# Mutating a minibinder against a Bacillaceae AarF/UbiB family protein

The target is an AarF/UbiB family protein from Bacillaceae, possibly just one domain of it: MNEFQTITVKRSGKSTHINNPTEYKLIGKGRQGAVFKLSENRCVKIYVEEKYCRREKRALISAQDFNIVPKVYEVGSNYIVMEYIEGKSLDDYLQQFNTFPEDIAKQLIRIFTVMEEIGFTRIDAKLRHLLMNKKGEIKVIDHVYSFRKKHRYPIDLFEGLKKLKLFDSFIEQVKKVDQEQLNKWMKKRG

The starting design is a 66-residue minibinder: MFDEVLRFLRRMKPKNEKQRRLVEEFMHIAELYREVFKDSDPEEQKELERLFEAQFRRFLRAFAAN

Structure prediction before any mutation:
Amino acid sequence: MNEFQTITVKRSGKSTHINNPTEYKLIGKGRQGAVFKLSENRCVKIYVEEKYCRREKRALISAQDFNIVPKVYEVGSNYIVMEYIEGKSLDDYLQQFNTFPEDIAKQLIRIFTVMEEIGFTRIDAKLRHLLMNKKGEIKVIDHVYSFRKKHRYPIDLFEGLKKLKLFDSFIEQVKKVDQEQLNKWMKKRG
Amino acid sequence: MFDEVLRFLRRMKPKNEKQRRLVEEFMHIAELYREVFKDSDPEEQKELERLFEAQFRRFLRAFAAN
């Protein structure tokens, strides 16, 4: 039995209540659950409801061989042990730029292409859920809705980029890197 | 299906380190699928099988290419 299994995460109204009798530090909390650091390279997400865990497990295992999500080490009924990605979200990382970096655009295009190939119905990600590791590789987190919401173009990504004043620059990079993908997005967007 | 694929993977003869690592990684993926499959309803199980078959074909191509 893993020590972290003594941690409980419960919904309390609109908030999340955590009882953590362990030394593992809380590193993220949301309406679906909470994330605790287990080591330098591992974390565990513990869910308020088993249905959220079940939904995220399916998405994560389907993407394991594409290198776009955290590596999964162990799954339980109410928890997932996965790779701890030490690094900045794109929401933080991109604030230093006034033009969107080409290498990041290439990675995002690949990520969304893979999501479509896998069959995710939500072909999208929020900037805060795109984590960059020390090697500069982007991993997508928060997959509870990957098969449950329908986003045919990355509306959440686009909204985040507009807030950072990087949307036009990003579109120019996508046009340069993969015109066909840009055309698909603009057609679906209308 | 997952037990059959796991037995197949255990019988494979990797010729180099790249092939050995590919087999180890895919065995781990197959074990994850088996665990998630147990908790899934019939419709989810059908989709998991489809996803797994696609990943298995990709693994076989990668193994043969190295």

All structures and binding outcomes here are computed predictions, not measurements.

The binder sits on its second and third helices. From the second, L32, Y33 and V36 gather around target I61, while H28 hydrogen-bonds to the backbone of target V72 and D39 forms a salt bridge with target K57. From the third, L48 and L51 rest on the target, and Q55 and R58 engage target D65. Both chains have an R58.

Each round mutates the working design, the best one so far.

## Q55H

What is Q55H likely to do to binding? Likely very little, so it is not kept. Histidine preserves glutamine's hydrogen bond to target D65 but stops packing on target S62. Contacts gained elsewhere, such as binder E35 against target V75, may compensate.

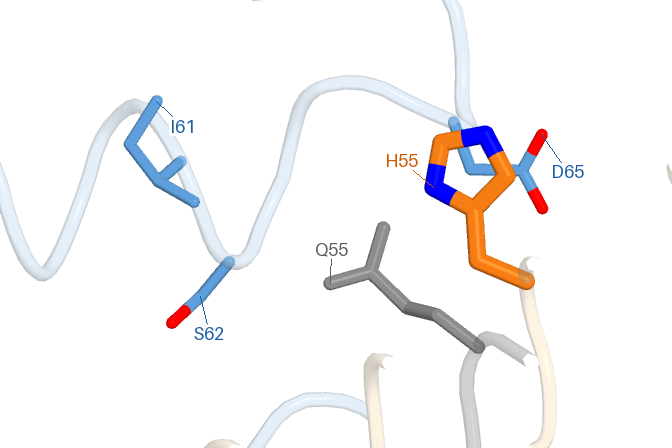
Q55H beside target I61, S62 and D65, with the old side chain gray, the new one orange and target residues blue. Only one of the repeated predictions is pictured each time, with dashes for its possible hydrogen bonds; the discussion ignores those that don't recur across predictions.

## V36Q+L48R

Briefly, V36Q+L48R and binding? The pair is predicted to impair it severely and is dropped. Binder V36 packs on target K57 and I61, and L48 on target R58, but the mutant has no reliable placement. Polar glutamine may suit I61 poorly, or the two arginines may repel.

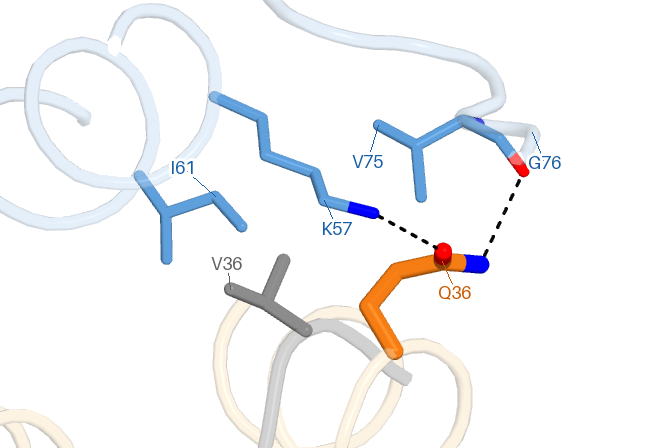
V36Q near target K57, I61, V75 and G76.

## Y33M

Does Y33M tend to improve or spoil binding? In the prediction it spoils it badly, so tyrosine stays. Methionine still touches target I61, while binder Q55 loses its packing on target S62 and its hydrogen bond to D65. These shifts hardly explain so large a decline.

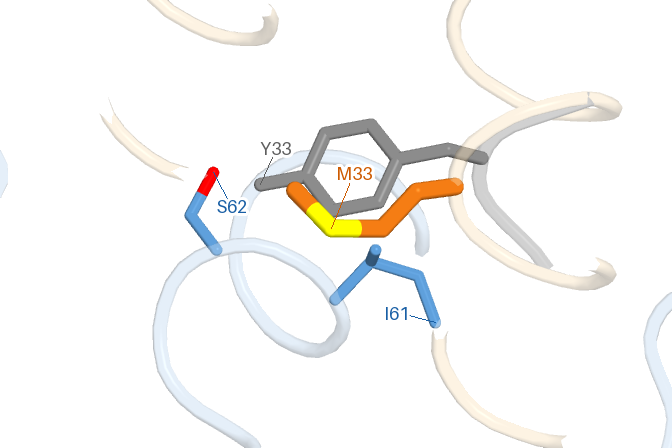
Y33M beside target I61 and S62.

## R50N+Q55N

What is R50N+Q55N likely to do? Likely diminish binding, and both are discarded. Binder R50 only grazes target I118, and N50 makes no lasting contact. N55, a carbon shorter than glutamine, merely brushes target S62, D65 and F66. Its shorter reach may matter, though neither mutation is tested alone.

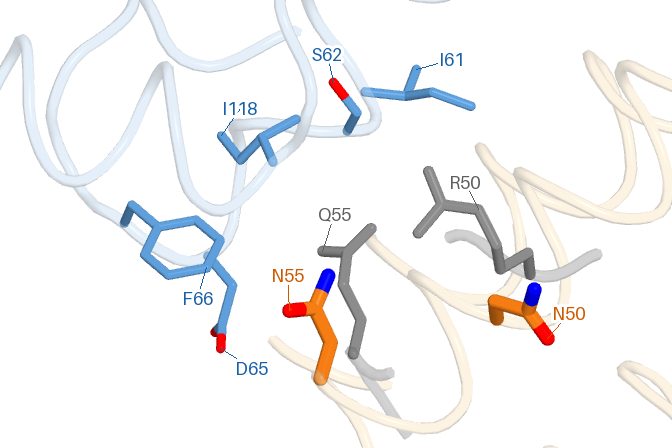
R50N+Q55N with target I61, S62, D65, F66 and I118.

## Y33F+R50F

And Y33F+R50F? Predicted binding suffers, so neither is kept. F33 lacks tyrosine's hydroxyl but still meets target I61, and F50 gives up the faint touch on I118. Binder L51 and Q55 stop packing on target S62, and Q55 trades its hydrogen bond to D65 for one to the S62 backbone.

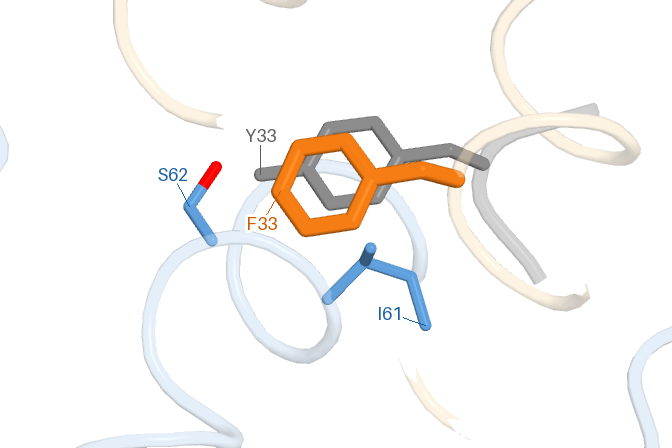
Y33F beside target I61 and S62.

## Y33R+R58M

Does Y33R+R58M help or harm binding? It is expected to do great harm and is rejected. No dependable bound arrangement emerges. Arginine puts a charge where tyrosine meets hydrophobic target I61, and methionine cannot reproduce binder R58's salt bridge with target D65. Either could contribute.

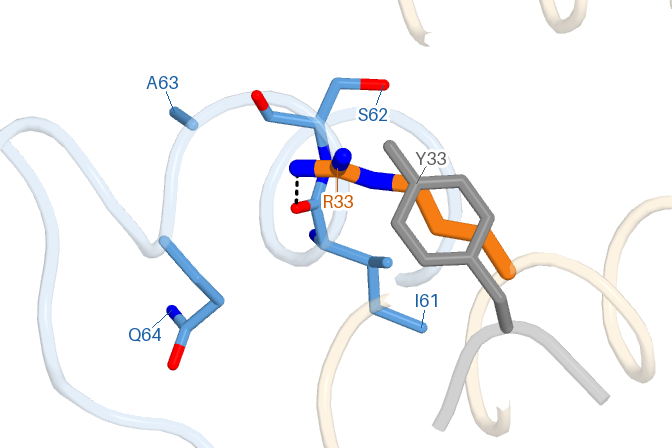
Y33R near target I61, S62, A63 and Q64.

## L32F

What is L32F likely to do to binding? Likely weaken it drastically, so leucine remains. Binder L32 nestles among target I61, V72 and V75, whereas the mutant cannot be placed with confidence. This hydrophobic patch may not accommodate a bulky, rigid ring.

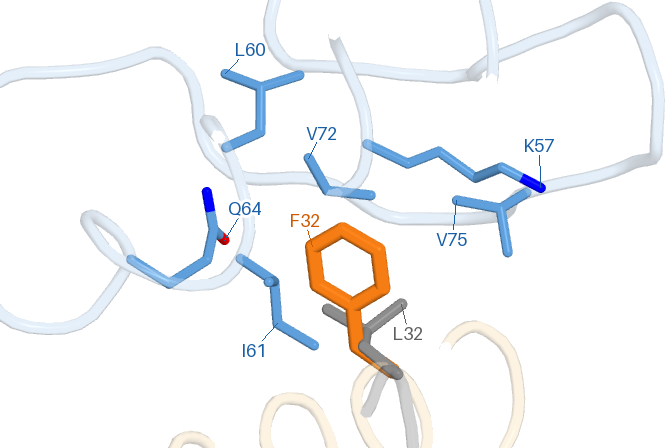
L32F among target K57, L60, I61, Q64, V72 and V75.

## R50Q+L51I

In short, R50Q+L51I and binding? The prediction worsens, and the pair is set aside. Q50 has no stable contact, and I51, branched closer to the backbone than leucine, keeps target S62 but loses F147. Binder Q55 also loses its hydrogen bond to target D65. The mutations' separate effects are unknown.

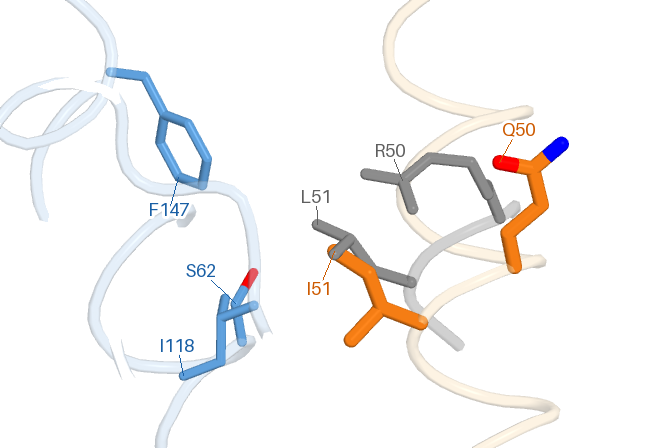
R50Q+L51I with target S62, I118 and F147.

## Q55R

Would Q55R improve or spoil binding? It is predicted to spoil it badly and is dropped. Arginine forms a salt bridge with target D65, but packing on S62 disappears, and binder I29 leaves target Q64. Perhaps a long, charged side chain fits poorly when binder R58 already pairs with D65.

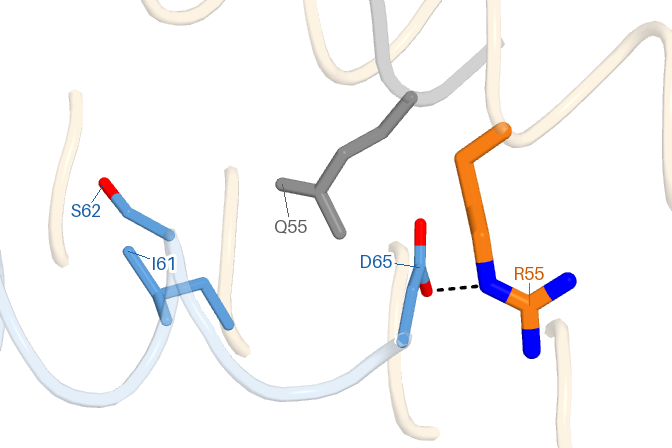
Q55R beside target I61, S62 and D65.

## I29K

What should I29K do to binding? Likely reduce it, so isoleucine stays. Packing on target Q64 and D65 gives way to a salt bridge with D65. Binder H28 shifts its hydrogen bond from the target's V72 backbone to Y73, and binder R58 leaves target F66. Close packing seems more valuable here than added charge.

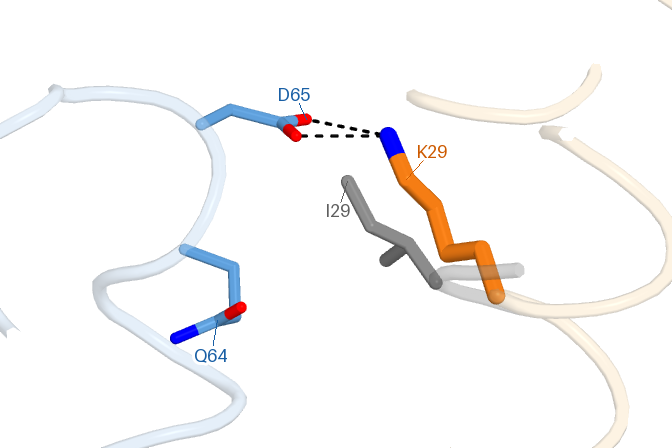
I29K beside target Q64 and D65.

## R58A

Briefly, binder R58A? It lowers predicted binding and is not adopted. Alanine offers neither the salt bridge to target D65 nor the length to reach F66. Binder L51 and Q55 also stop packing on target S62, suggesting that the arginine steadies this part of the third helix.

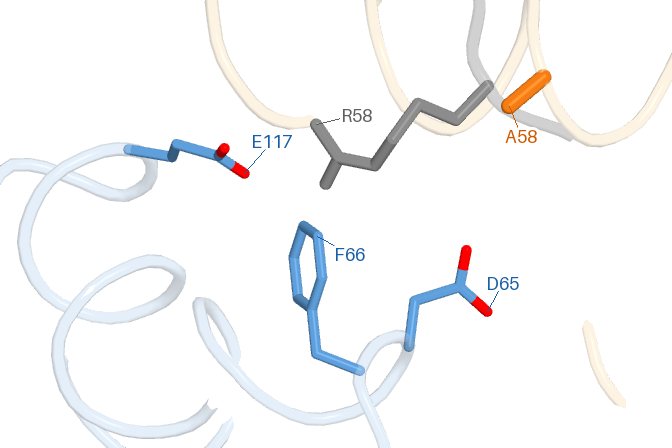
Binder R58A near target D65, F66 and E117.

## Y33V+D39W

Does Y33V+D39W tend to help or hurt? Predicted binding is about the same, and the working design stands. V33 maintains contact with target I61, while W39 forfeits the K57 salt bridge without finding a steady partner. Binder Q55 loses its hydrogen bond to target D65, and E35 gains contact with target V75. The contacts leave the even result unexplained.

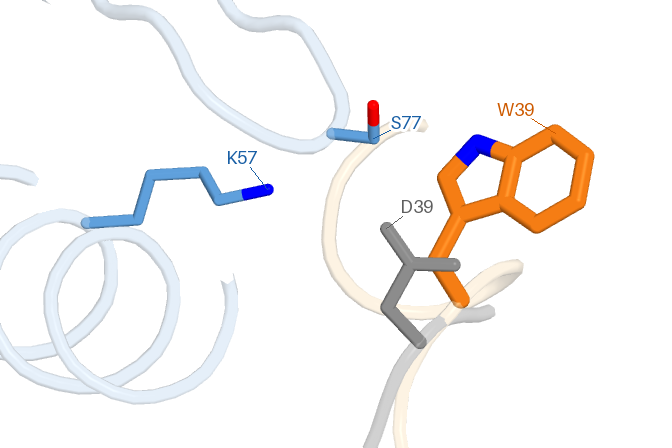
D39W near target K57 and S77.

## R58Y

What is binder R58Y likely to do? Likely diminish binding, so arginine is retained. Tyrosine only skims target D65 and misses F66, and binder Q55 lets go of D65 too. With both small and large neutral replacements faring worse, arginine's charge and reach probably matter.

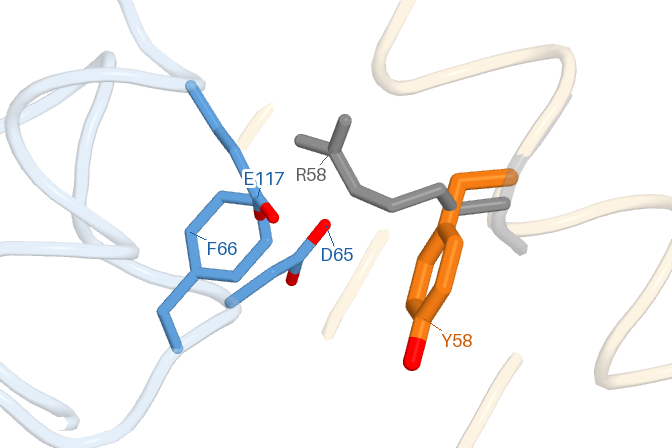
Binder R58Y near target D65, F66 and E117.

## S40A

S40A and binding? It improves the prediction and enters the working design. Neither serine nor alanine at this loop position holds a contact with the target, though binder L51 now packs on target R58. The effect may be indirect, through the loop that connects the two binding helices.

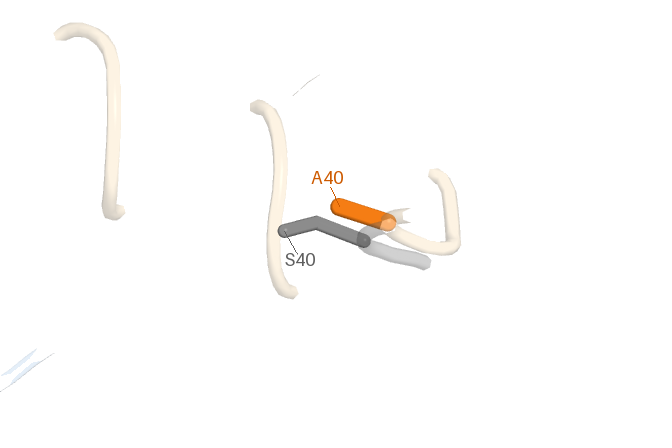
S40A, with no target residue close enough to draw.

## L32V

Does L32V improve or spoil binding? It is expected to spoil it severely and is discarded. Leucine's contacts in the target's hydrophobic patch give way to no trustworthy arrangement at all. Since smaller valine and larger phenylalanine both fare so poorly, the site seems to demand a particular shape.

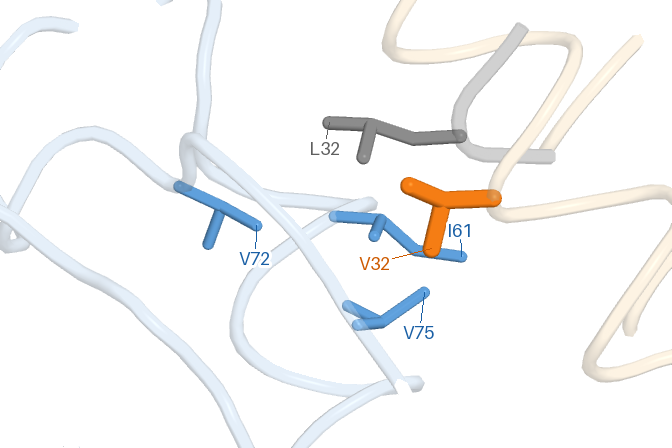
L32V among target I61, V72 and V75.

## E25L

What is E25L likely to do to binding? Likely enhance it, and it is carried forward alongside S40A. Glutamate makes no steady contact, while leucine lightly touches target Q64 and D65. Binder Q55 adds a hydrogen bond to the target's S62 backbone. Removing a negative charge near D65 may help as much as the new contact.

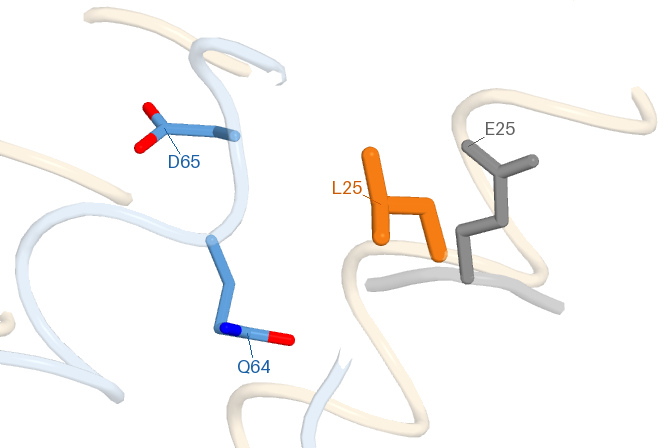
E25L near target Q64 and D65.

## E31K+V36A

Briefly, E31K+V36A? Predicted binding improves, and both join the working design. Position 31 makes no lasting contact before or after, and A36 keeps target K57 but releases I61. Binder L32 regains target V75, D39 regains its salt bridge to K57, and E44 meets target R54. A smaller side chain may let the helix settle, but the credit cannot be divided.

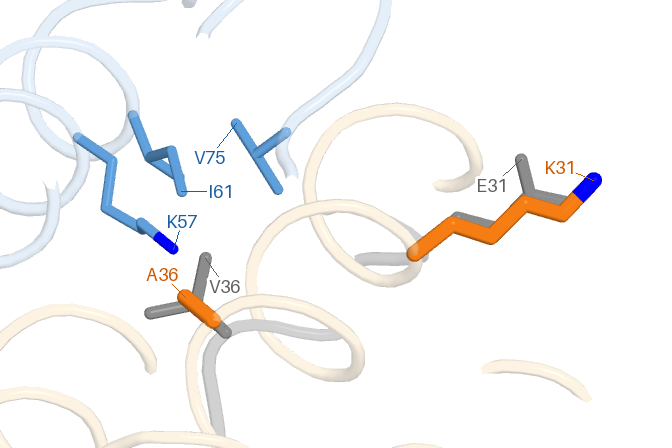
E31K+V36A with target K57, I61 and V75.

## Y33I

Would Y33I help or spoil binding? The prediction is far poorer, so tyrosine stays. Isoleucine still meets target I61, but binder L48 and L51 lose target R58, and L51 exchanges F147 for I61. The third helix may have shifted. Why the similar valine is tolerated alongside D39W remains unclear.

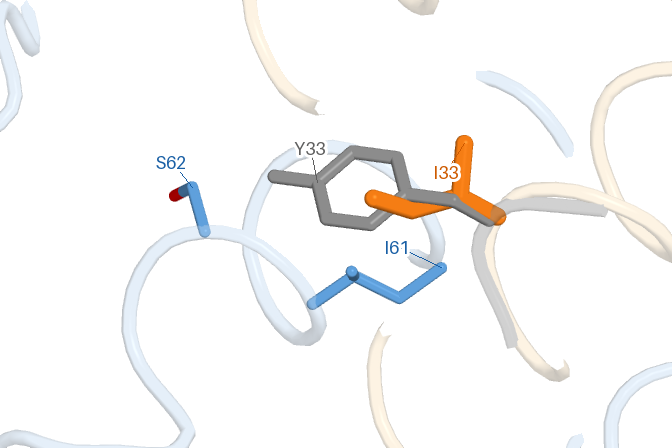
Y33I beside target I61 and S62.

## The final design

The best design overall carries E25L+E31K+V36A+S40A: MFDEVLRFLRRMKPKNEKQRRLVELFMHIAKLYREAFKDADPEEQKELERLFEAQFRRFLRAFAAN

Its predicted binding is far better than the starting design's, and its interface is modelled with confidence.

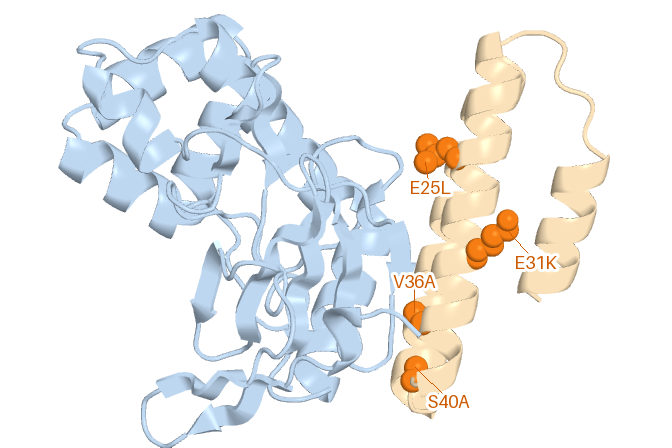
The final complex, with the target pale blue, the binder pale orange and the mutated side chains as orange spheres.

## What does this target want from a binder?

The predictions favor leucine at binder position 32, fitted against target I61, V72 and V75, with tyrosine at 33 the safest neighbor. Hydrophobic I29 and L25 suit the edge around target Q64 and D65, and L48 and L51 cover target R58, with L51 extending to S62 and F147.

Polar contacts frame this core. Target D65 is best served by arginine at binder position 58 and a hydrogen-bonding glutamine, or histidine, at 55. Binder H28 holds the target's V72 backbone, while acidic D39 and E44 pair with target K57 and R54. Alanine is favored in the loop at 40, and at 36 in combination with K31.

The predictions argue against resizing L32, removing binder R58, or adding positive charge at 29 or 55, even when it makes a salt bridge. Most replacements of Y33 fare poorly, as do all the pairs that replace R50, though that position is never tested alone.